Minibinder substitutions against OHCU decarboxylase

The target is 2-oxo-4-hydroxy-4-carboxy-5-ureidoimidazoline (OHCU) decarboxylase, an enzyme of uric acid breakdown.

Target sequence: MNRDAFLSRSGGVYEKTPWICEGAWDAGFIRESLDLHGGLPSLLESFFEQHASAAQRLELLRSHPDLAGKLAAAKQLTVESTQEQKGAGLDQCSPEELAEFQALNGRYTEKFGFPFILAVAGYDRQGILEVFRRRMDHAYDEELKEALAQVHKIAKIRIQRECAASS

The binder is a 73-residue miniprotein with two helices.

Starting sequence: HGNHSPSEYSNMIFNTMLMLIDTWEMIDFLEEMLEEDPDNEELRERIREKERRARELERRIERLQRELRRAAQ

Here is the predicted structure of the unmutated complex.
Amino acid sequence: MNRDAFLSRSGGVYEKTPWICEGAWDAGFIRESLDLHGGLPSLLESFFEQHASAAQRLELLRSHPDLAGKLAAAKQLTVESTQEQKGAGLDQCSPEELAEFQALNGRYTEKFGFPFILAVAGYDRQGILEVFRRRMDHAYDEELKEALAQVHKIAKIRIQRECAASS
Amino acid sequence: HGNHSPSEYSNMIFNTMLMLIDTWEMIDFLEEMLEEDPDNEELRERIREKERRARELERRIERLQRELRRAAQ
Repeated sequence: MNRDAFLSRSGGVYEKTPWICEGAWDAGFIRESLDLHGGLPSLLESFFEQHASAAQRLELLRSHPDLAGKLAAAKQLTVESTQEQKGAGLDQCSPEELAEFQALNGRYTEKFGFPFILAVAGYDRQGILEVFRRRMDHAYDEELKEALAQVHKIAKIRIQRECAASS
Repeated sequence: HGNHSPSEYSNMIFNTMLMLIDTWEMIDFLEEMLEEDPDNEELRERIREKERRARELERRIERLQRELRRAAQ
């Protein structure tokens, strides 16, 4: 695999932050024999943690879409789909739930200076609220670490989807 | 066996919608990369693969919505 092939396959796994994949390749972290499914997430995380300045860590977090924005987009997608199929309204996120997530996201962003980031696979709406409330009580340094861990987890999930899609 | 409660179907739909949105975000990024390198056939193939994945996720949402309606009755 060459640089262009690697970046076209993996360059989107860190949201709007292509320098992580580019830098890992250019620094020789990515080897041709690497198992991209199993080994790549840890390599990219290690590269980032070794090379990222404090400013770059905040830039990565601030480039990530916030959870409330994703929930609003998901609600809009459901509305558009339902107009053709009538009766699917039982599964829609309520306006009150969306407003609650948006209010929590505002408080979180005011306190920490970056959006709330969570790899949401397996959570229901109440589970997300519980995590949100728990993480609101973190100290700044504790939450900075947790938010970065979530970004790395999201990147890992994106890499795993690449492998599942190729199967 | 494969039957779930209405709340379980609702959660499955919710998670699948988030996966679909993530897939569209990745497509948008790959399309930006393609604008910088328009002759890159590997990028075009990756975009096509993700578009197929997005359609699969859309069909899964439709199926889960039907199952939710049955379970709620």

The site on the target combines a nonpolar stretch around Leu71, Ala74 and Leu77 with charged residues such as Lys70, Arg158, Arg161 and Glu162. Loops contribute too, including those around Gly12, Leu90 and Asp124. All structures and binding outcomes described here come from computation, not measurement. Each mutant is made from and compared with the current lead, the best design so far, which is initially the starting sequence.

Q: What does R69Q, in the binder's second helix, do?

A: It is predicted to be neutral. Arg69 has no lasting contact with the target, while glutamine rests against the target's Ala88. That added touch apparently counts for little, and the starting design remains the current lead.

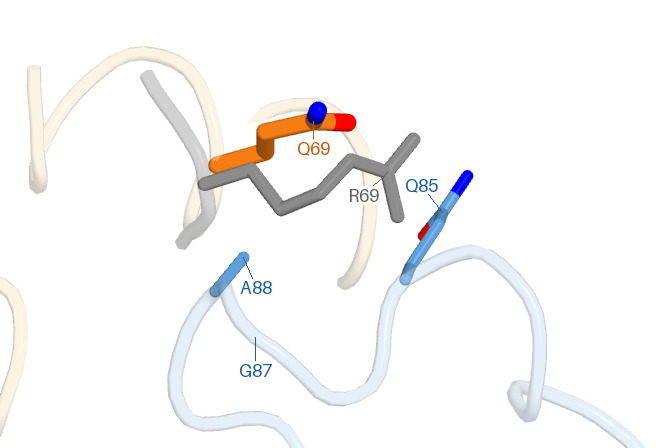
R69Q is shown with the old side chain in gray, the new one in orange, and target residues Gln85, Gly87 and Ala88 in blue. Each close-up shows one of several predicted models, with close polar atoms joined by dashes; a bond that most other predictions lack is treated as absent in the text.

Q: What happens when R46E reverses a charge in the second helix?

A: The substitution is predicted to impair binding and is dropped. The binder's Arg46 forms a salt bridge with the target's Glu162, although it also lies against the target's similarly charged Arg9. The mutant cannot be placed reliably, so its contacts are unknown, but a glutamate here may be repelled by Glu162.

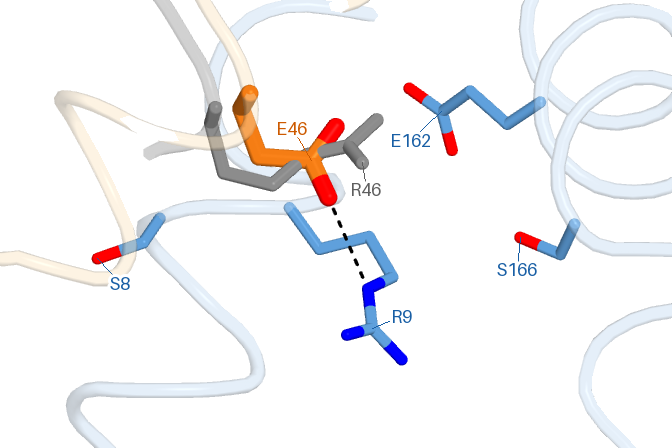
R46E appears with target residues Ser8, Arg9, Glu162 and Ser166.

Q: How do N11H and L18A fare together in the first helix?

A: This mutant is predicted to bind more weakly, and the current lead stands. Asn11 hydrogen-bonds to the backbone of the target's Asp124, and Leu18 nestles against the target's Lys70 and Val120. Alanine would offer much less nonpolar surface, but there is no trustworthy model of the mutant complex, and neither substitution can be blamed alone.

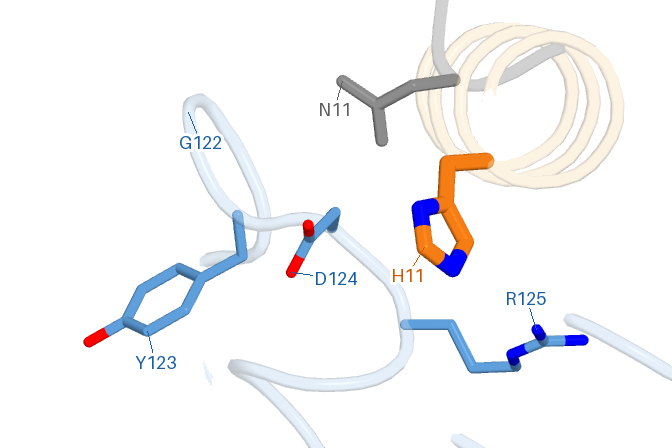
N11H is shown by the target loop from Gly122 to Arg125.

Q: Does R60M, in the second helix, matter?

A: Predicted binding is essentially unchanged, so it is not kept. Neither arginine nor methionine makes steady contact with the target, which probably explains why losing the charge has so little effect.

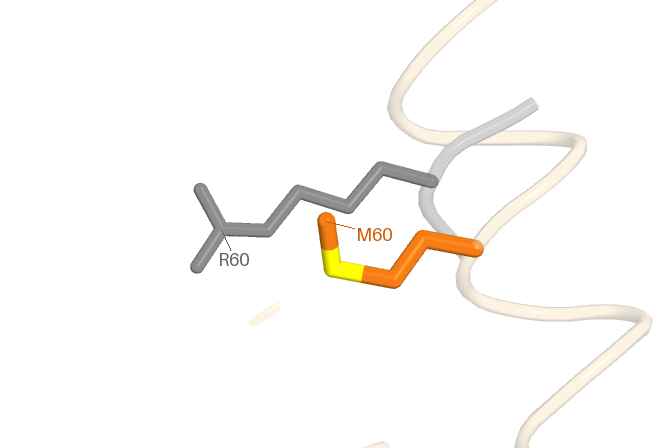
R60M is shown with no target residue near enough to draw.

Q: What comes of F29D in the first helix?

A: It is predicted to boost binding greatly, and this mutant becomes the current lead. Phe29 lies against the target's Gly11 and Gly12. Aspartate touches the target's Gly12 and Lys16 and hydrogen-bonds to the Lys16 backbone, despite the target's acidic Glu15 nearby. The binder's Glu25, Met26 and Leu30 also gain contact with the target's Pro65, Gly12 and Gly11, respectively, while Ser10 loses its hydrogen bond to the target's Arg125. Removing the bulky ring plausibly lets the helix settle against the exposed backbone of this loop.

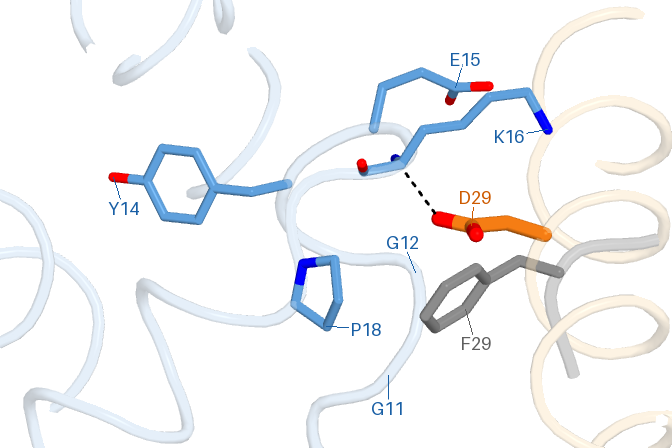
F29D appears with target residues including Gly11, Gly12, Glu15 and Lys16.

Q: What is the effect of K50P in the second helix?

A: It is predicted to be strongly deleterious and is discarded. Lys50 forms a salt bridge with the target's Glu162, which proline cannot make. Proline also tends to disrupt helices, so both charge and shape may contribute, although no dependable bound arrangement emerges to show this.

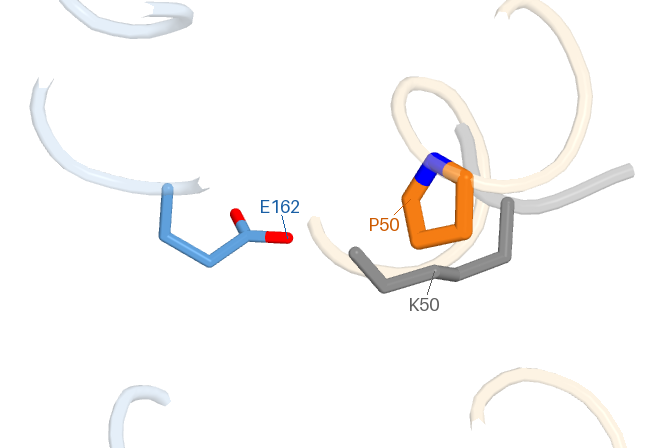
K50P is shown with the target's Glu162.

Q: What about M26D in the first helix with K50H in the second?

A: The pair is predicted to diminish binding sharply and is not retained. Met26 rests against the target's Gly12 and Arg158, whereas aspartate forms salt bridges with the target's Arg158 and Arg161. His50 only grazes the target's Glu162, the former partner of Lys50. Nearby charges rearrange, with the binder's Asp22 trading the target's Arg158 for Lys70. The new salt bridges apparently fail to offset the losses, but each substitution's share is unknown.

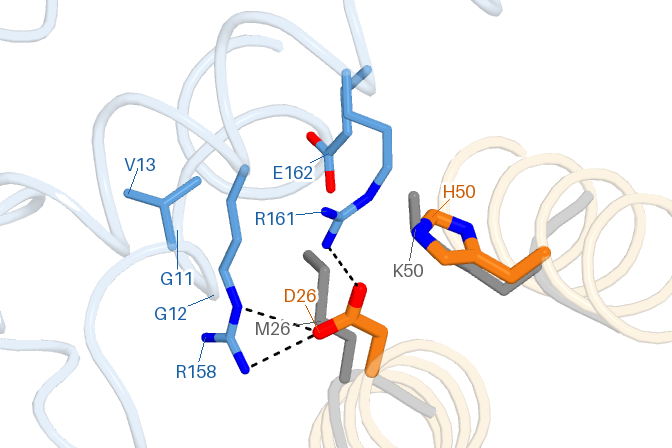
M26D and K50H appear with target residues including Gly12, Arg158, Arg161 and Glu162.

Q: How does M19E, in the first helix, compare?

A: This mutant is predicted to bind more tightly and takes over as the current lead. Met19 already leans on the target's Arg161. Glutamate preserves that contact and adds a salt bridge, so the likely advantage is a complementary charge on a side chain of similar reach.

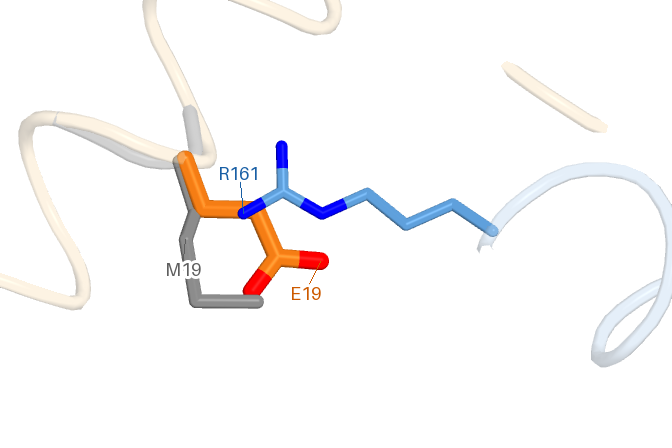
M19E is shown with the target's Arg161.

Q: What follows from L30V in the first helix plus R46N in the second?

A: Together they are predicted to improve binding, and both join the current lead. Val30 touches the target's Gly11, as leucine does. Asn46 keeps arginine's hydrogen bond to the backbone of the target's Ser8, but gives up the one to Gly11 and the salt bridge to the target's Glu162. It also removes a positive charge beside the target's Arg9. That relief may help, though neither substitution is tested alone. Elsewhere, the binder's Asp22 exchanges a salt bridge with the target's Arg161 for one with Lys70.

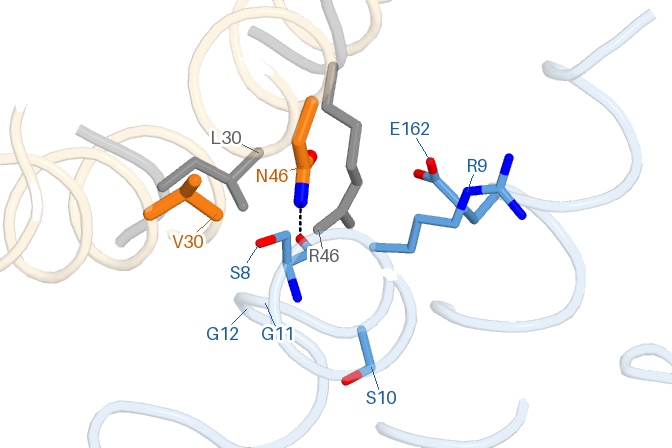
R46N and L30V appear with target residues Ser8 through Gly12 and Glu162.

Q: What does M17I do in the first helix?

A: Its predicted effect is neutral, and methionine stays. Met17 contacts the target's Leu77 and Gln92, while isoleucine meets the target's Ala74 instead, and the binder's Trp24 loses touch with Leu77. One nonpolar arrangement seems about as serviceable as the other.

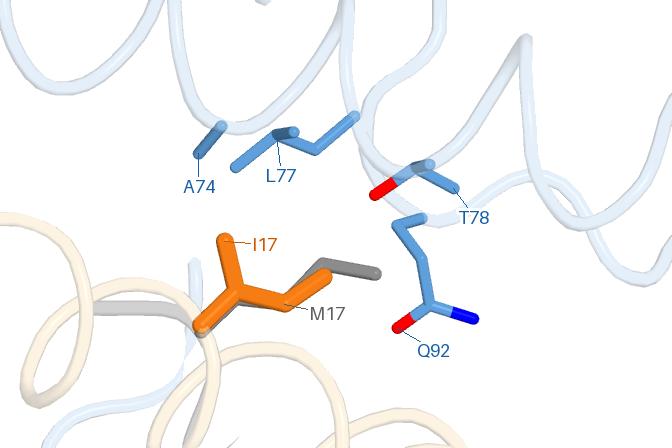
M17I is shown with target residues Ala74, Leu77, Thr78 and Gln92.

Q: And N11K, earlier in that helix?

A: Binding is predicted to stay about the same, so the current lead is unchanged. Both side chains lie against the target's Asp124. Lysine adds a hydrogen bond to the backbone of the target's Gly122, and the binder's Phe14 gains contact with Asp124. The contacts do not explain why these additions bring no benefit.

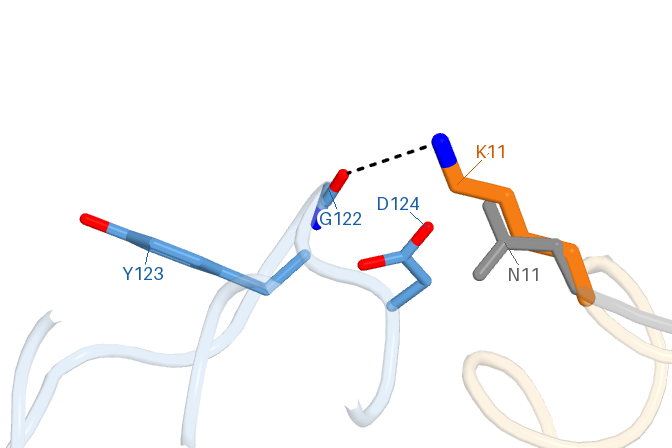
N11K appears with target residues Gly122, Tyr123 and Asp124.

Q: How does the first helix respond to S10F with W24E?

A: The mutant is predicted to bind far more weakly and is set aside. Ser10 only brushes the target's Gln92 and Arg125, while Trp24 rests on the target's Leu77. Phenylalanine might crowd the interface, and glutamate is a poor partner for leucine. Both ideas remain tentative, because the substitutions come together and the mutant's placement is uncertain.

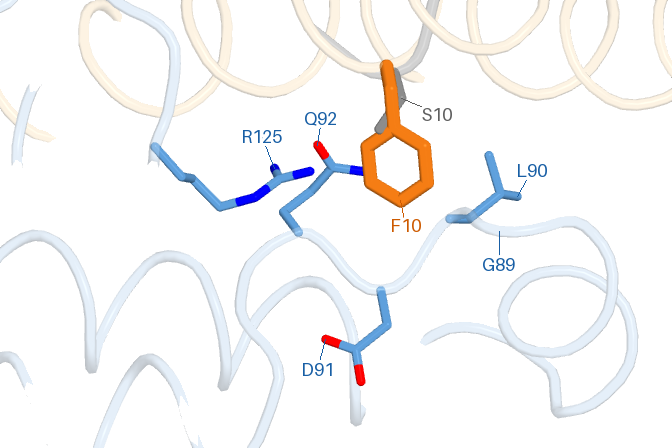
S10F is shown with the mutant laid onto the earlier design's pose, near target residues Gly89, Gln92 and Arg125.

Q: What results from I13N, also in the first helix?

A: It is predicted to impair binding severely, so isoleucine stays. Ile13 sits against the target's Gln92. Asparagine hydrogen-bonds to the backbone of the target's Asp91, but the binder now lies differently on the target. This suggests that the nonpolar side chain helps seat the helix in a way the hydrogen bond cannot.

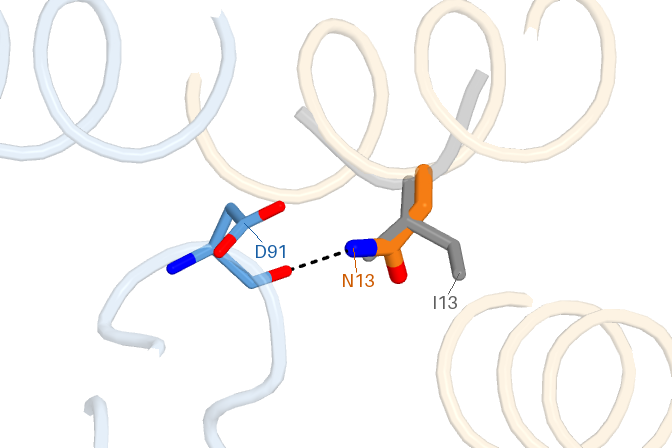
I13N appears by the target's Asp91, with the old binder laid onto the new pose.

Q: What if D29F restores the starting residue at that first-helix position?

A: The reversal is predicted to diminish binding and is not kept. Phenylalanine contacts the target's Glu15 and Lys16 but lacks aspartate's hydrogen bond to the backbone. The binder's Met26 and Val30 lose the target's Gly12 and Gly11, and the binder's Glu32 loses a salt bridge to Lys16. Despite some gains elsewhere, the ring again seems to keep its neighbors off the loop.

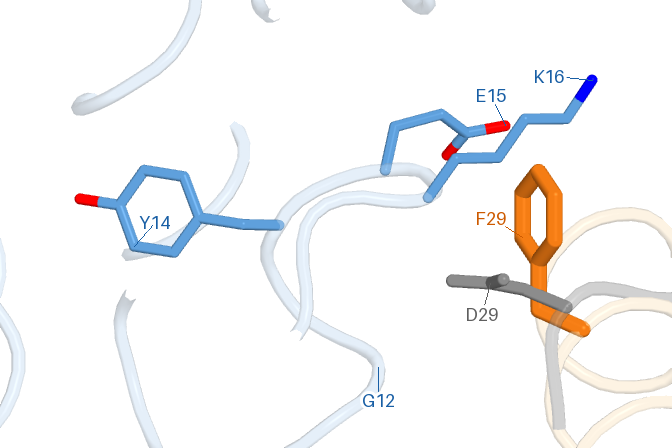
D29F is shown with target residues Gly12, Tyr14, Glu15 and Lys16.

Q: How does D29F fare alongside E25A, a helical turn away?

A: The combination is predicted to be deleterious, and the current lead holds. Glu25 touches the target's Pro65 and forms salt bridges with its Lys70 and Arg158, while sitting near its like-charged Glu15. Alanine removes attraction and repulsion alike. With Phe29, the binder again loses the hydrogen bond to the target's Lys16 and the glycine contacts of Met26 and Val30. Since D29F alone has a similar outcome, the role of E25A is unclear.

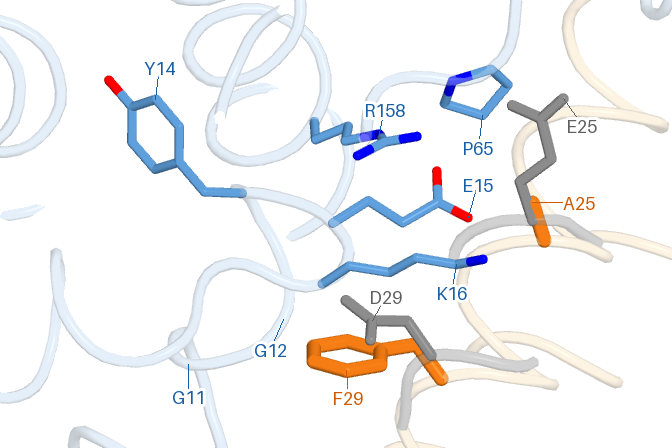
D29F and E25A appear with target residues including Gly12, Glu15, Lys16, Pro65 and Arg158.

Q: What about E25W and D29A at the same positions?

A: This pair is predicted to be neutral and is not carried forward. Trp25 lies against the target's Pro65 and Lys70 without glutamate's salt bridges, and Ala29 only skims the target's Gly12, Glu15 and Lys16. Tryptophan's broad surface and reduced repulsion from Glu15 may offset the lost polar contacts. Small size may also matter more than charge at binder position 29.

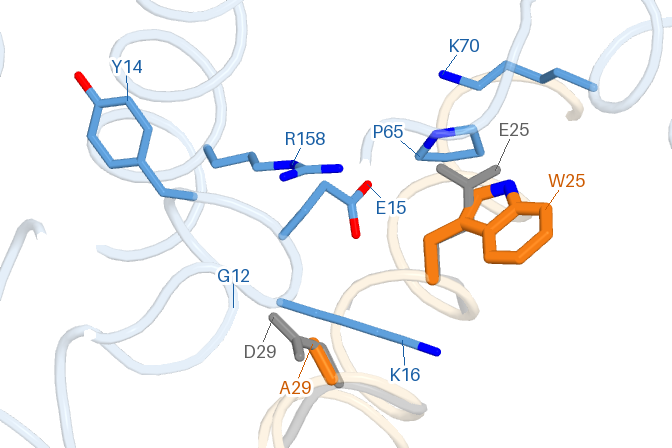
E25W and D29A are shown with target residues including Glu15, Lys16, Pro65 and Lys70.

Q: What does S10R do near the start of the first helix?

A: It is predicted to leave binding much as it is, and serine stays. Ser10 makes only glancing contact with the target's Gln92 and Arg125, as arginine does with the target's Gly89 and Gln92. The binder's Asp22 gains a salt bridge to the target's Arg161, and its Gln65 meets the target's Gln85, without evident benefit. Position 10 appears to be peripheral.

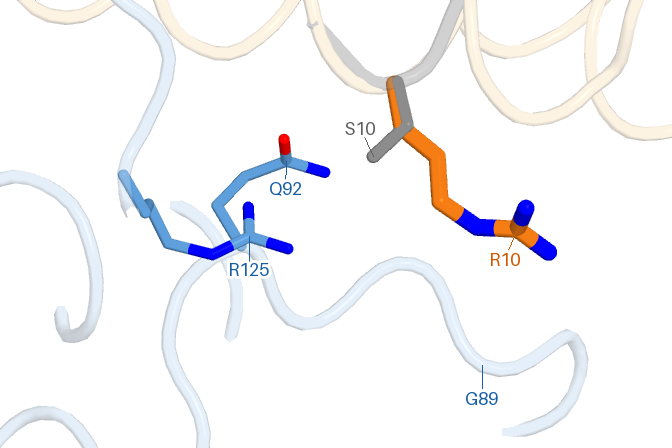
S10R appears with target residues Gly89, Gln92 and Arg125.

The best design overall carries M19E, F29D, L30V and R46N, and is predicted to bind far more tightly than the starting design.

Final sequence: HGNHSPSEYSNMIFNTMLELIDTWEMIDDVEEMLEEDPDNEELRENIREKERRARELERRIERLQRELRRAAQ

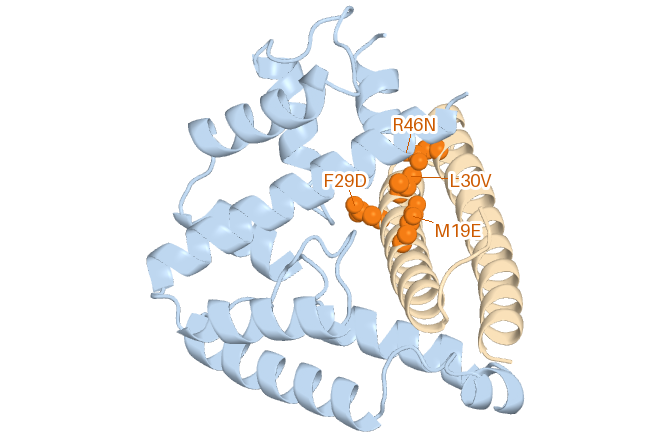
The whole final complex shows the target in pale blue and the binder in pale orange, with side chains that differ from the start as orange spheres.

Against this target, the predictions favor an interface carried mainly by the binder's first helix. Its nonpolar Ile13, Phe14, Met17, Leu18, Ile21 and Trp24 cover the target surface around Leu71, Leu77, Gln92 and Val120, with isoleucine also tolerated at position 17. The binder's acidic Glu19 pairs with the target's Arg161, and its Asp22 and Glu25 pair with the target's Lys70 and Arg158. Binder position 29 is best kept small: aspartate bonds to the target's loop backbone, and alanine does about as well when accompanied by Trp25. In the second helix, the favored design has an uncharged, polar Asn46, tested only together with Val30, and a positive Lys50 facing the target's Glu162.

The predictions argue against giving the binder phenylalanine at 29, asparagine at 13, glutamate at 46 or proline at 50. They also disfavor the pairs N11H with L18A, M26D with K50H, and S10F with W24E, each of which removes a large nonpolar side chain from the interface. A new salt bridge or hydrogen bond looks most useful when the surrounding packing is preserved.